# A helical minibinder against ribosomal protein uL14

Let's begin with a tyrosine. It sits on a strand of our target, large ribosomal subunit protein uL14, beside an isoleucine, in a site bordered by loops bearing lysines and hydrophobic side chains.

Here is the target: MSKRGRGGSSGEKFRISLGLPVGAVINCADNTGAKNLYIISVKGIIGRLNRLPAAGVGDMVMATVKKGKSEPRKKVHPAGVIRQHRRKDEVFLYFEDNAGVIVNNKGKMKGSAITGPAAKECADLRPRIASNAGSIA

And here is our starting binder, two helices and 65 residues: GIPALLRRYRALSRRNERILREVMRRNAENGEEDDEETMRMPERAEEIAHRQVALERRMEELAAQ

Every structure and binding outcome you'll meet is computed, not measured. Each candidate makes replacements in the parent, our best binder so far. Residues belong to the binder unless I assign them to the target.

## The central strands and their flanks

Our first candidate is Glu32Leu+Ala49Phe. Glu32, in the connecting loop, grazes target Lys75, Asn104 and Lys110. Ala49, on the second helix, rests against target Tyr38 and Ile40.

Carrying this pair, the binder is predicted to bind far worse than the parent. No reliable pose emerges. The ring may be too bulky, though we can't separate it from the loop replacement.

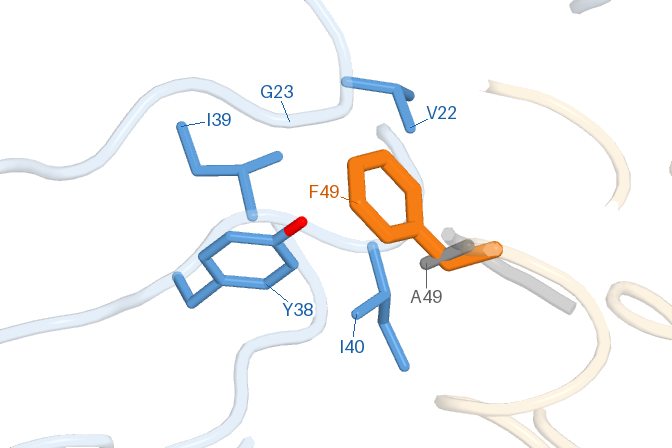
Ala49Phe near target Tyr38 and Ile40, with the old side chain gray, the new one orange and target residues blue. These views use one predicted model apiece and draw its polar contacts as dashes; some don't hold up in repeat predictions, and the text doesn't count them.

Next comes Asn16Asp+Asp34Ala. Asn16, on the first helix, hydrogen-bonds to the backbone of target Ile40, while loop residue Asp34 lies against target Lys75.

This binder is expected to attach far less firmly, and its placement becomes uncertain. Aspartate lacks asparagine's hydrogen-bond donor, and alanine removes a negative charge beside a lysine. Either could matter.

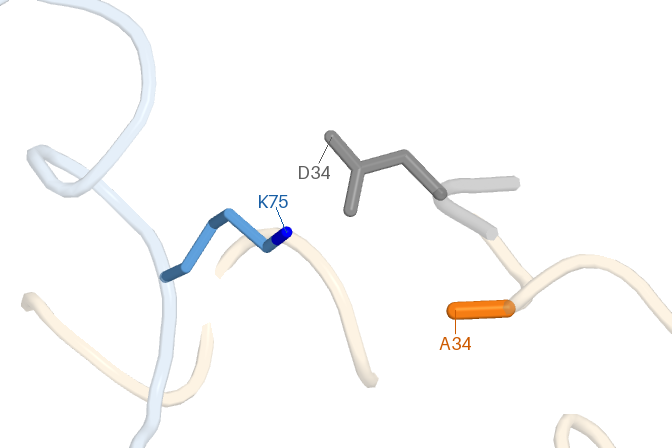
Asp34Ala beside target Lys75, overlaid on the parent's pose.

Now take Tyr9Phe+Ala63Met. Tyr9 leans on target Leu52, and Ala63 on target Phe14.

By prediction, the pair probably makes little difference to binding. Phe9 meets target Leu52 and Pro53, while Met63 just brushes target Ile16. The tyrosine's hydroxyl seems dispensable on this nonpolar patch.

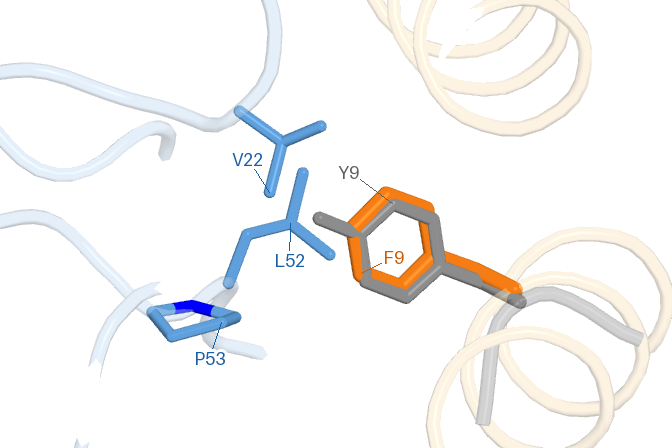
Tyr9Phe with target Val22, Leu52 and Pro53.

What about Asn27Leu+Ala49Gly? Asn27 hardly reaches target Asn105, and Ala49, remember, sits on target Tyr38 and Ile40.

Predicted binding after these replacements is far weaker, with no dependable pose. Glycine removes a packing methyl group and tends to loosen helices, a plausible cause, although Leu27 may contribute.

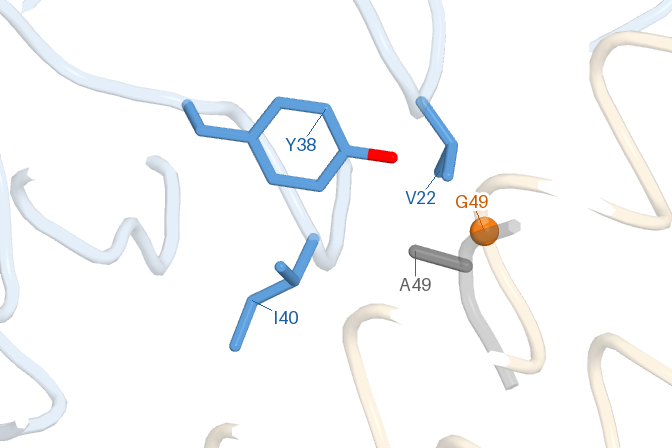
Ala49Gly with target Val22, Tyr38 and Ile40.

## Around the target's loops

In Asp34Glu+Met39Glu, we replace the aspartate against target Lys75 and a second-helix methionine that skims target Lys74.

The computed effect on binding is roughly nil. Both glutamates make only glancing contact with target Lys74, perhaps too loose for the opposite charges to help.

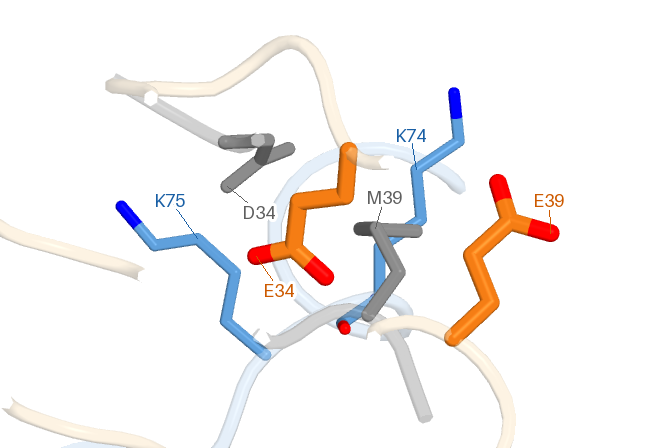
Asp34Glu+Met39Glu with target Lys74 and Lys75.

Arg10His+Met39Glu pairs that same methionine replacement with one in the first helix, where Arg10 hydrogen-bonds to the backbone of target Leu49.

Set against the parent, its modelled binding is judged about equivalent. His10 grazes target Ile46 and Pro53, Glu39 finds no lasting partner, and Leu6 settles onto target Phe14. The arginine's hydrogen bond appears nonessential.

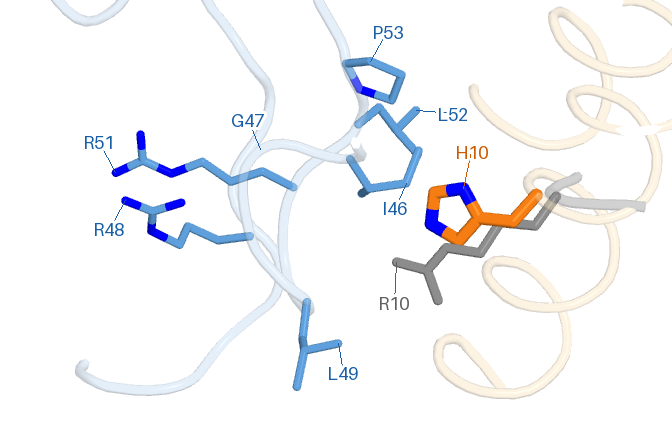
Arg10His with target Ile46, Leu49 and Pro53.

Consider Leu6Glu+Leu62Phe. Leu6 lightly touches target Phe14, Asn50 and Leu52, while Leu62 has no consistent contact.

Carrying these, the binder is predicted to bind much like the parent. Glu6 brushes target Asn50, Arg51 and Leu52, Phe62 stays unengaged, and Arg10 gains a hydrogen bond to the backbone of target Arg51. Both replaced positions look peripheral.

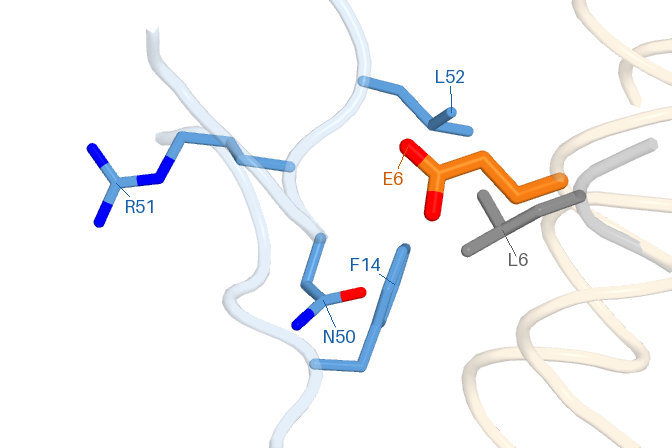
Leu6Glu with target Phe14, Asn50, Arg51 and Leu52.

## From target Tyr38 to Val76

Our parent is still the starting design, and the candidate is Ala49Leu+Ala64Gln. Ala49 faces target Tyr38 and Ile40, while Ala64 has no regular partner.

This binder is expected to hold on far less firmly, and it can't be placed with confidence. Phenylalanine, glycine and leucine at position 49 all accompany that result. Each comes with a second replacement, but together they suggest a snug space suited to alanine.

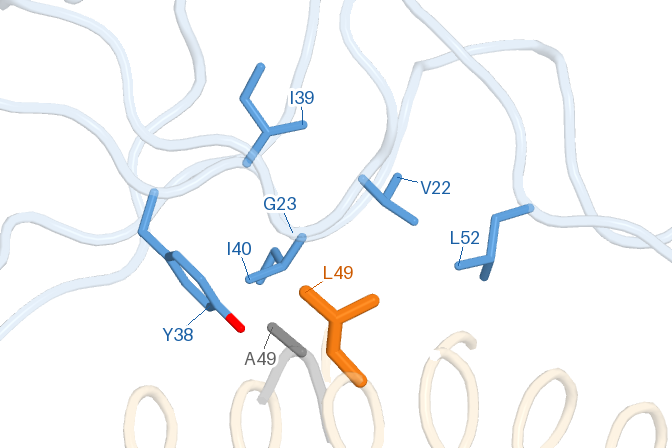
Ala49Leu with target Val22, Gly23, Tyr38 and Ile40.

Now Asn27Arg+Pro42Glu. Asn27 grazes target Asn105, and Pro42, in the second helix, rests on target Lys75 and Val76.

This pair probably improves binding, the prediction says, and it becomes our parent. Both new residues hydrogen-bond to the backbone of target Val76, and Glu42 also presses against that valine. Elsewhere, Tyr9 picks up target Pro53 and Val53 picks up target Val22, while Glu46 loses its packing against target Thr64. The benefit could come from the new contacts or from relieving a helix of proline, and neither replacement can claim it alone.

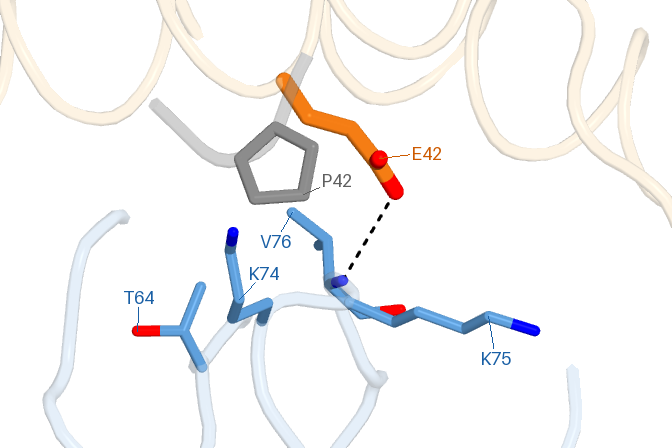
Pro42Glu with target Thr64, Lys75 and Val76.

From there we try Tyr9Met+Glu42Gln. Tyr9 covers target Leu52 and Pro53, and Glu42 holds target Val76.

Computed binding afterward is about the same. Met9 retains only target Leu52, Gln42 keeps both the packing and the hydrogen bond, and Arg27 lies near the like charge of target Lys75. Position 42 apparently needs no negative charge.

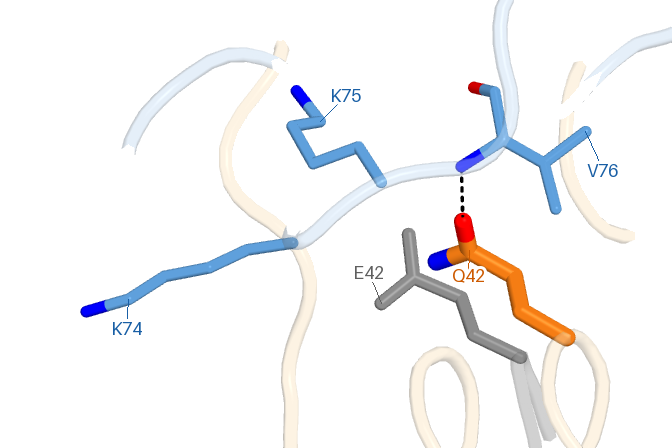
Glu42Gln with target Lys74, Lys75 and Val76.

Next is Arg14Leu+His50Asn. In this parent, Arg14 has no stable contact, and His50 only skims target Tyr38.

The predicted effect on binding is favorable, so both replacements pass into a new parent. Leu14 nestles against target Ile45, and Asn50 hydrogen-bonds to target Tyr38. Glu46 also gains packing on that tyrosine, while Met24 loses it on target Asn105. A hydrophobic partner for the isoleucine and a shorter polar partner for the tyrosine may each help.

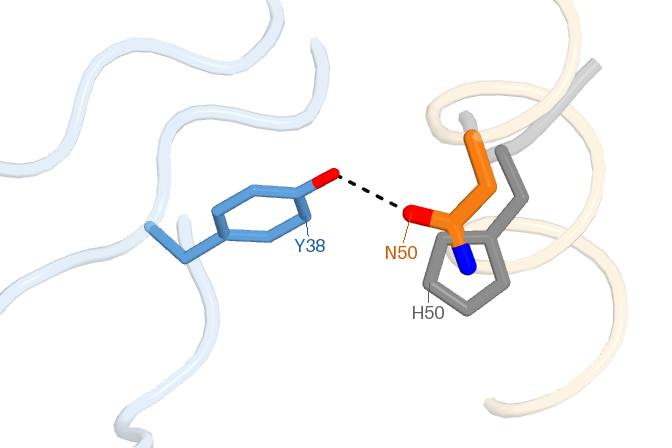
His50Asn beside target Tyr38.

Then we have Thr38Glu+Met39Glu, early in the second helix. Neither old residue keeps contact with the target.

Compared with the parent, its modelled binding is judged far worse. Neither glutamate engages the target, yet the pose shifts and Glu46 loses its hydrogen bond to target Thr64. Direct contacts don't explain the shift. Met39Glu is tolerated in earlier combinations, so I suspect Glu38 or the combined charge in an already acidic stretch.

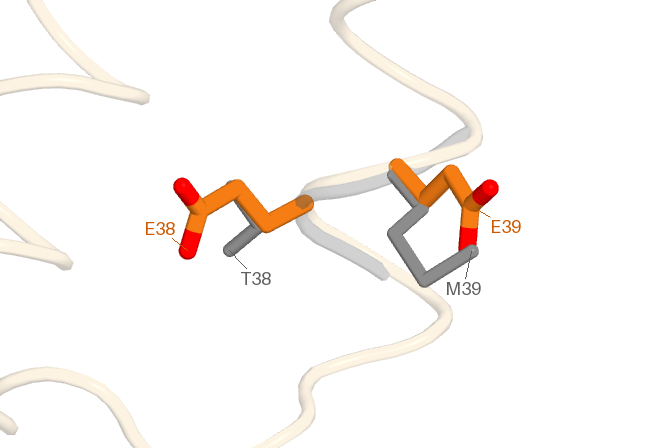
Thr38Glu+Met39Glu, with the parent overlaid on the candidate's pose and no target residue near enough to draw.

Take Leu6Ser+Glu42Asn. Leu6 now rests on target Asn50. Glu42 lies against target Lys75 and Val76, hydrogen-bonding to the valine's backbone.

With this pair, the binder is predicted to bind about as well as the parent. Ser6 loses steady contact, and Asn42 keeps the packing without the hydrogen bond. So that bond seems optional too.

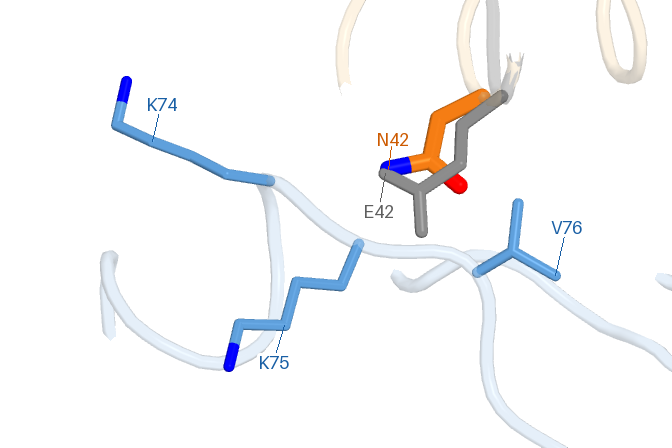
Glu42Asn with target Lys74, Lys75 and Val76.

## Target Ile40 and the loop beyond it

Here is Leu14Ile+Gln52Arg. Leu14 sits against target Ile45, and Gln52 brushes target Val22 and Ile40.

This binder is expected to attach less firmly. Ile14 no longer holds the target, although Arg52 gains a hydrogen bond to the backbone of target Ile40. Isoleucine branches closer to its own backbone and may lack leucine's reach, but the arginine could carry its own cost.

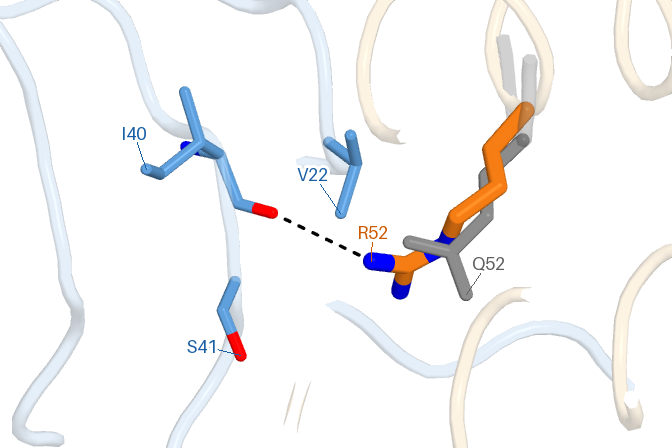
Gln52Arg with target Val22, Ile40 and Ser41.

In Leu6Phe+Arg10Lys, we replace the leucine on target Asn50 and an arginine that now lies along target Ile45.

The pair probably leaves predicted binding about where it is. Phe6 spreads across target Asn50, Arg51 and Leu52, and Lys10 meets target Ile46 and Gly47. This loop seems to accept varied partners without rewarding extra contact.

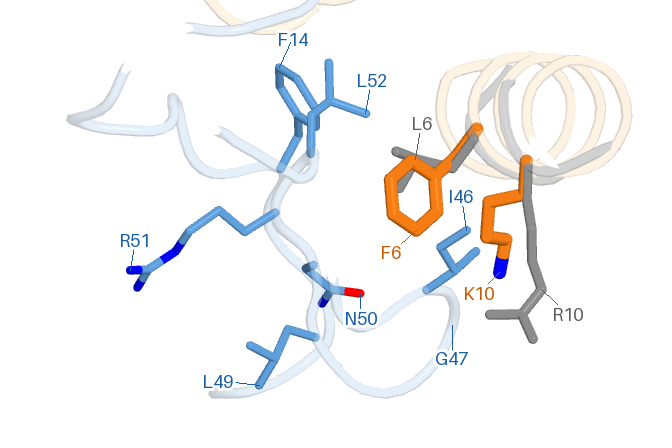
Leu6Phe+Arg10Lys with target Ile46, Gly47, Asn50, Arg51 and Leu52.

Now consider Glu17Lys+Leu20Met. Glu17 just reaches target Ser41, while Leu20 sits among target Ile40, Met62 and Val76.

Computed binding after this change is far weaker, with no trustworthy pose. Flexible methionine may fit that hydrophobic patch poorly, or the charge reversal may be unwelcome near a lysine-rich target.

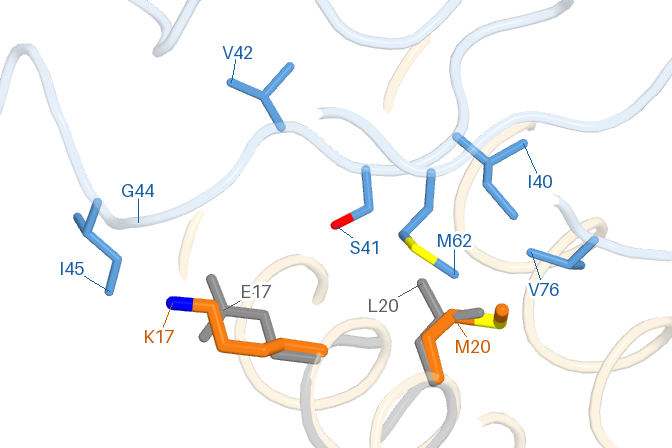
Glu17Lys+Leu20Met overlaid on the parent's pose, with target Ile40, Ser41, Met62 and Val76.

## What this surface asks for

Our best design carries Arg14Leu+Asn27Arg+Pro42Glu+His50Asn. It is predicted to bind far better than the start, through a confidently modelled interface.

Here is its sequence: GIPALLRRYRALSLRNERILREVMRRRAENGEEDDEETMRMEERAEEIANRQVALERRMEELAAQ

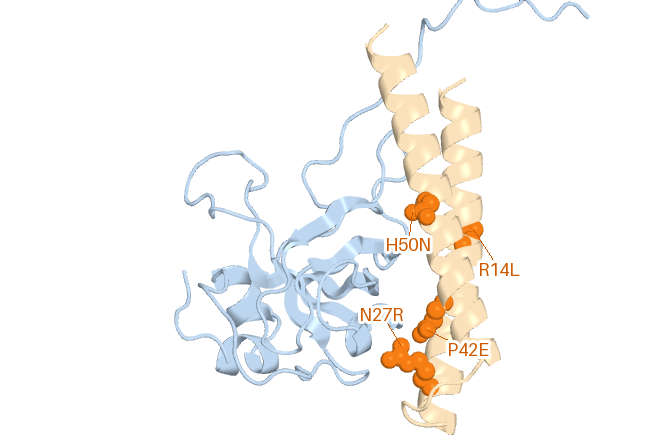
The whole final complex, with the target pale blue, the binder pale orange and side chains that differ from the start as orange spheres.

So what do the predictions favor? At the center, they favor keeping small Ala49 against target Ile40, Asn16 bonded to that residue's backbone, and hydrophobic Leu20 and Met24 over target Met62. Glu46 ties together target Tyr38, Thr64 and Lys66 through packing, a hydrogen bond and a salt bridge.

The predicted gains come in pairs. One puts arginine at 27 and a polar residue at 42 beside target Val76, with glutamate, glutamine or asparagine serving at 42. The other puts leucine at 14 against target Ile45 and asparagine at 50 beside target Tyr38.

Positions 6, 9 and 10 leave you some freedom. Bearing in mind that every replacement comes with a companion, the predictions argue against resizing Ala49, making both 38 and 39 acidic, or disturbing Leu14, Asn16, Glu17 and Leu20 along the first helix.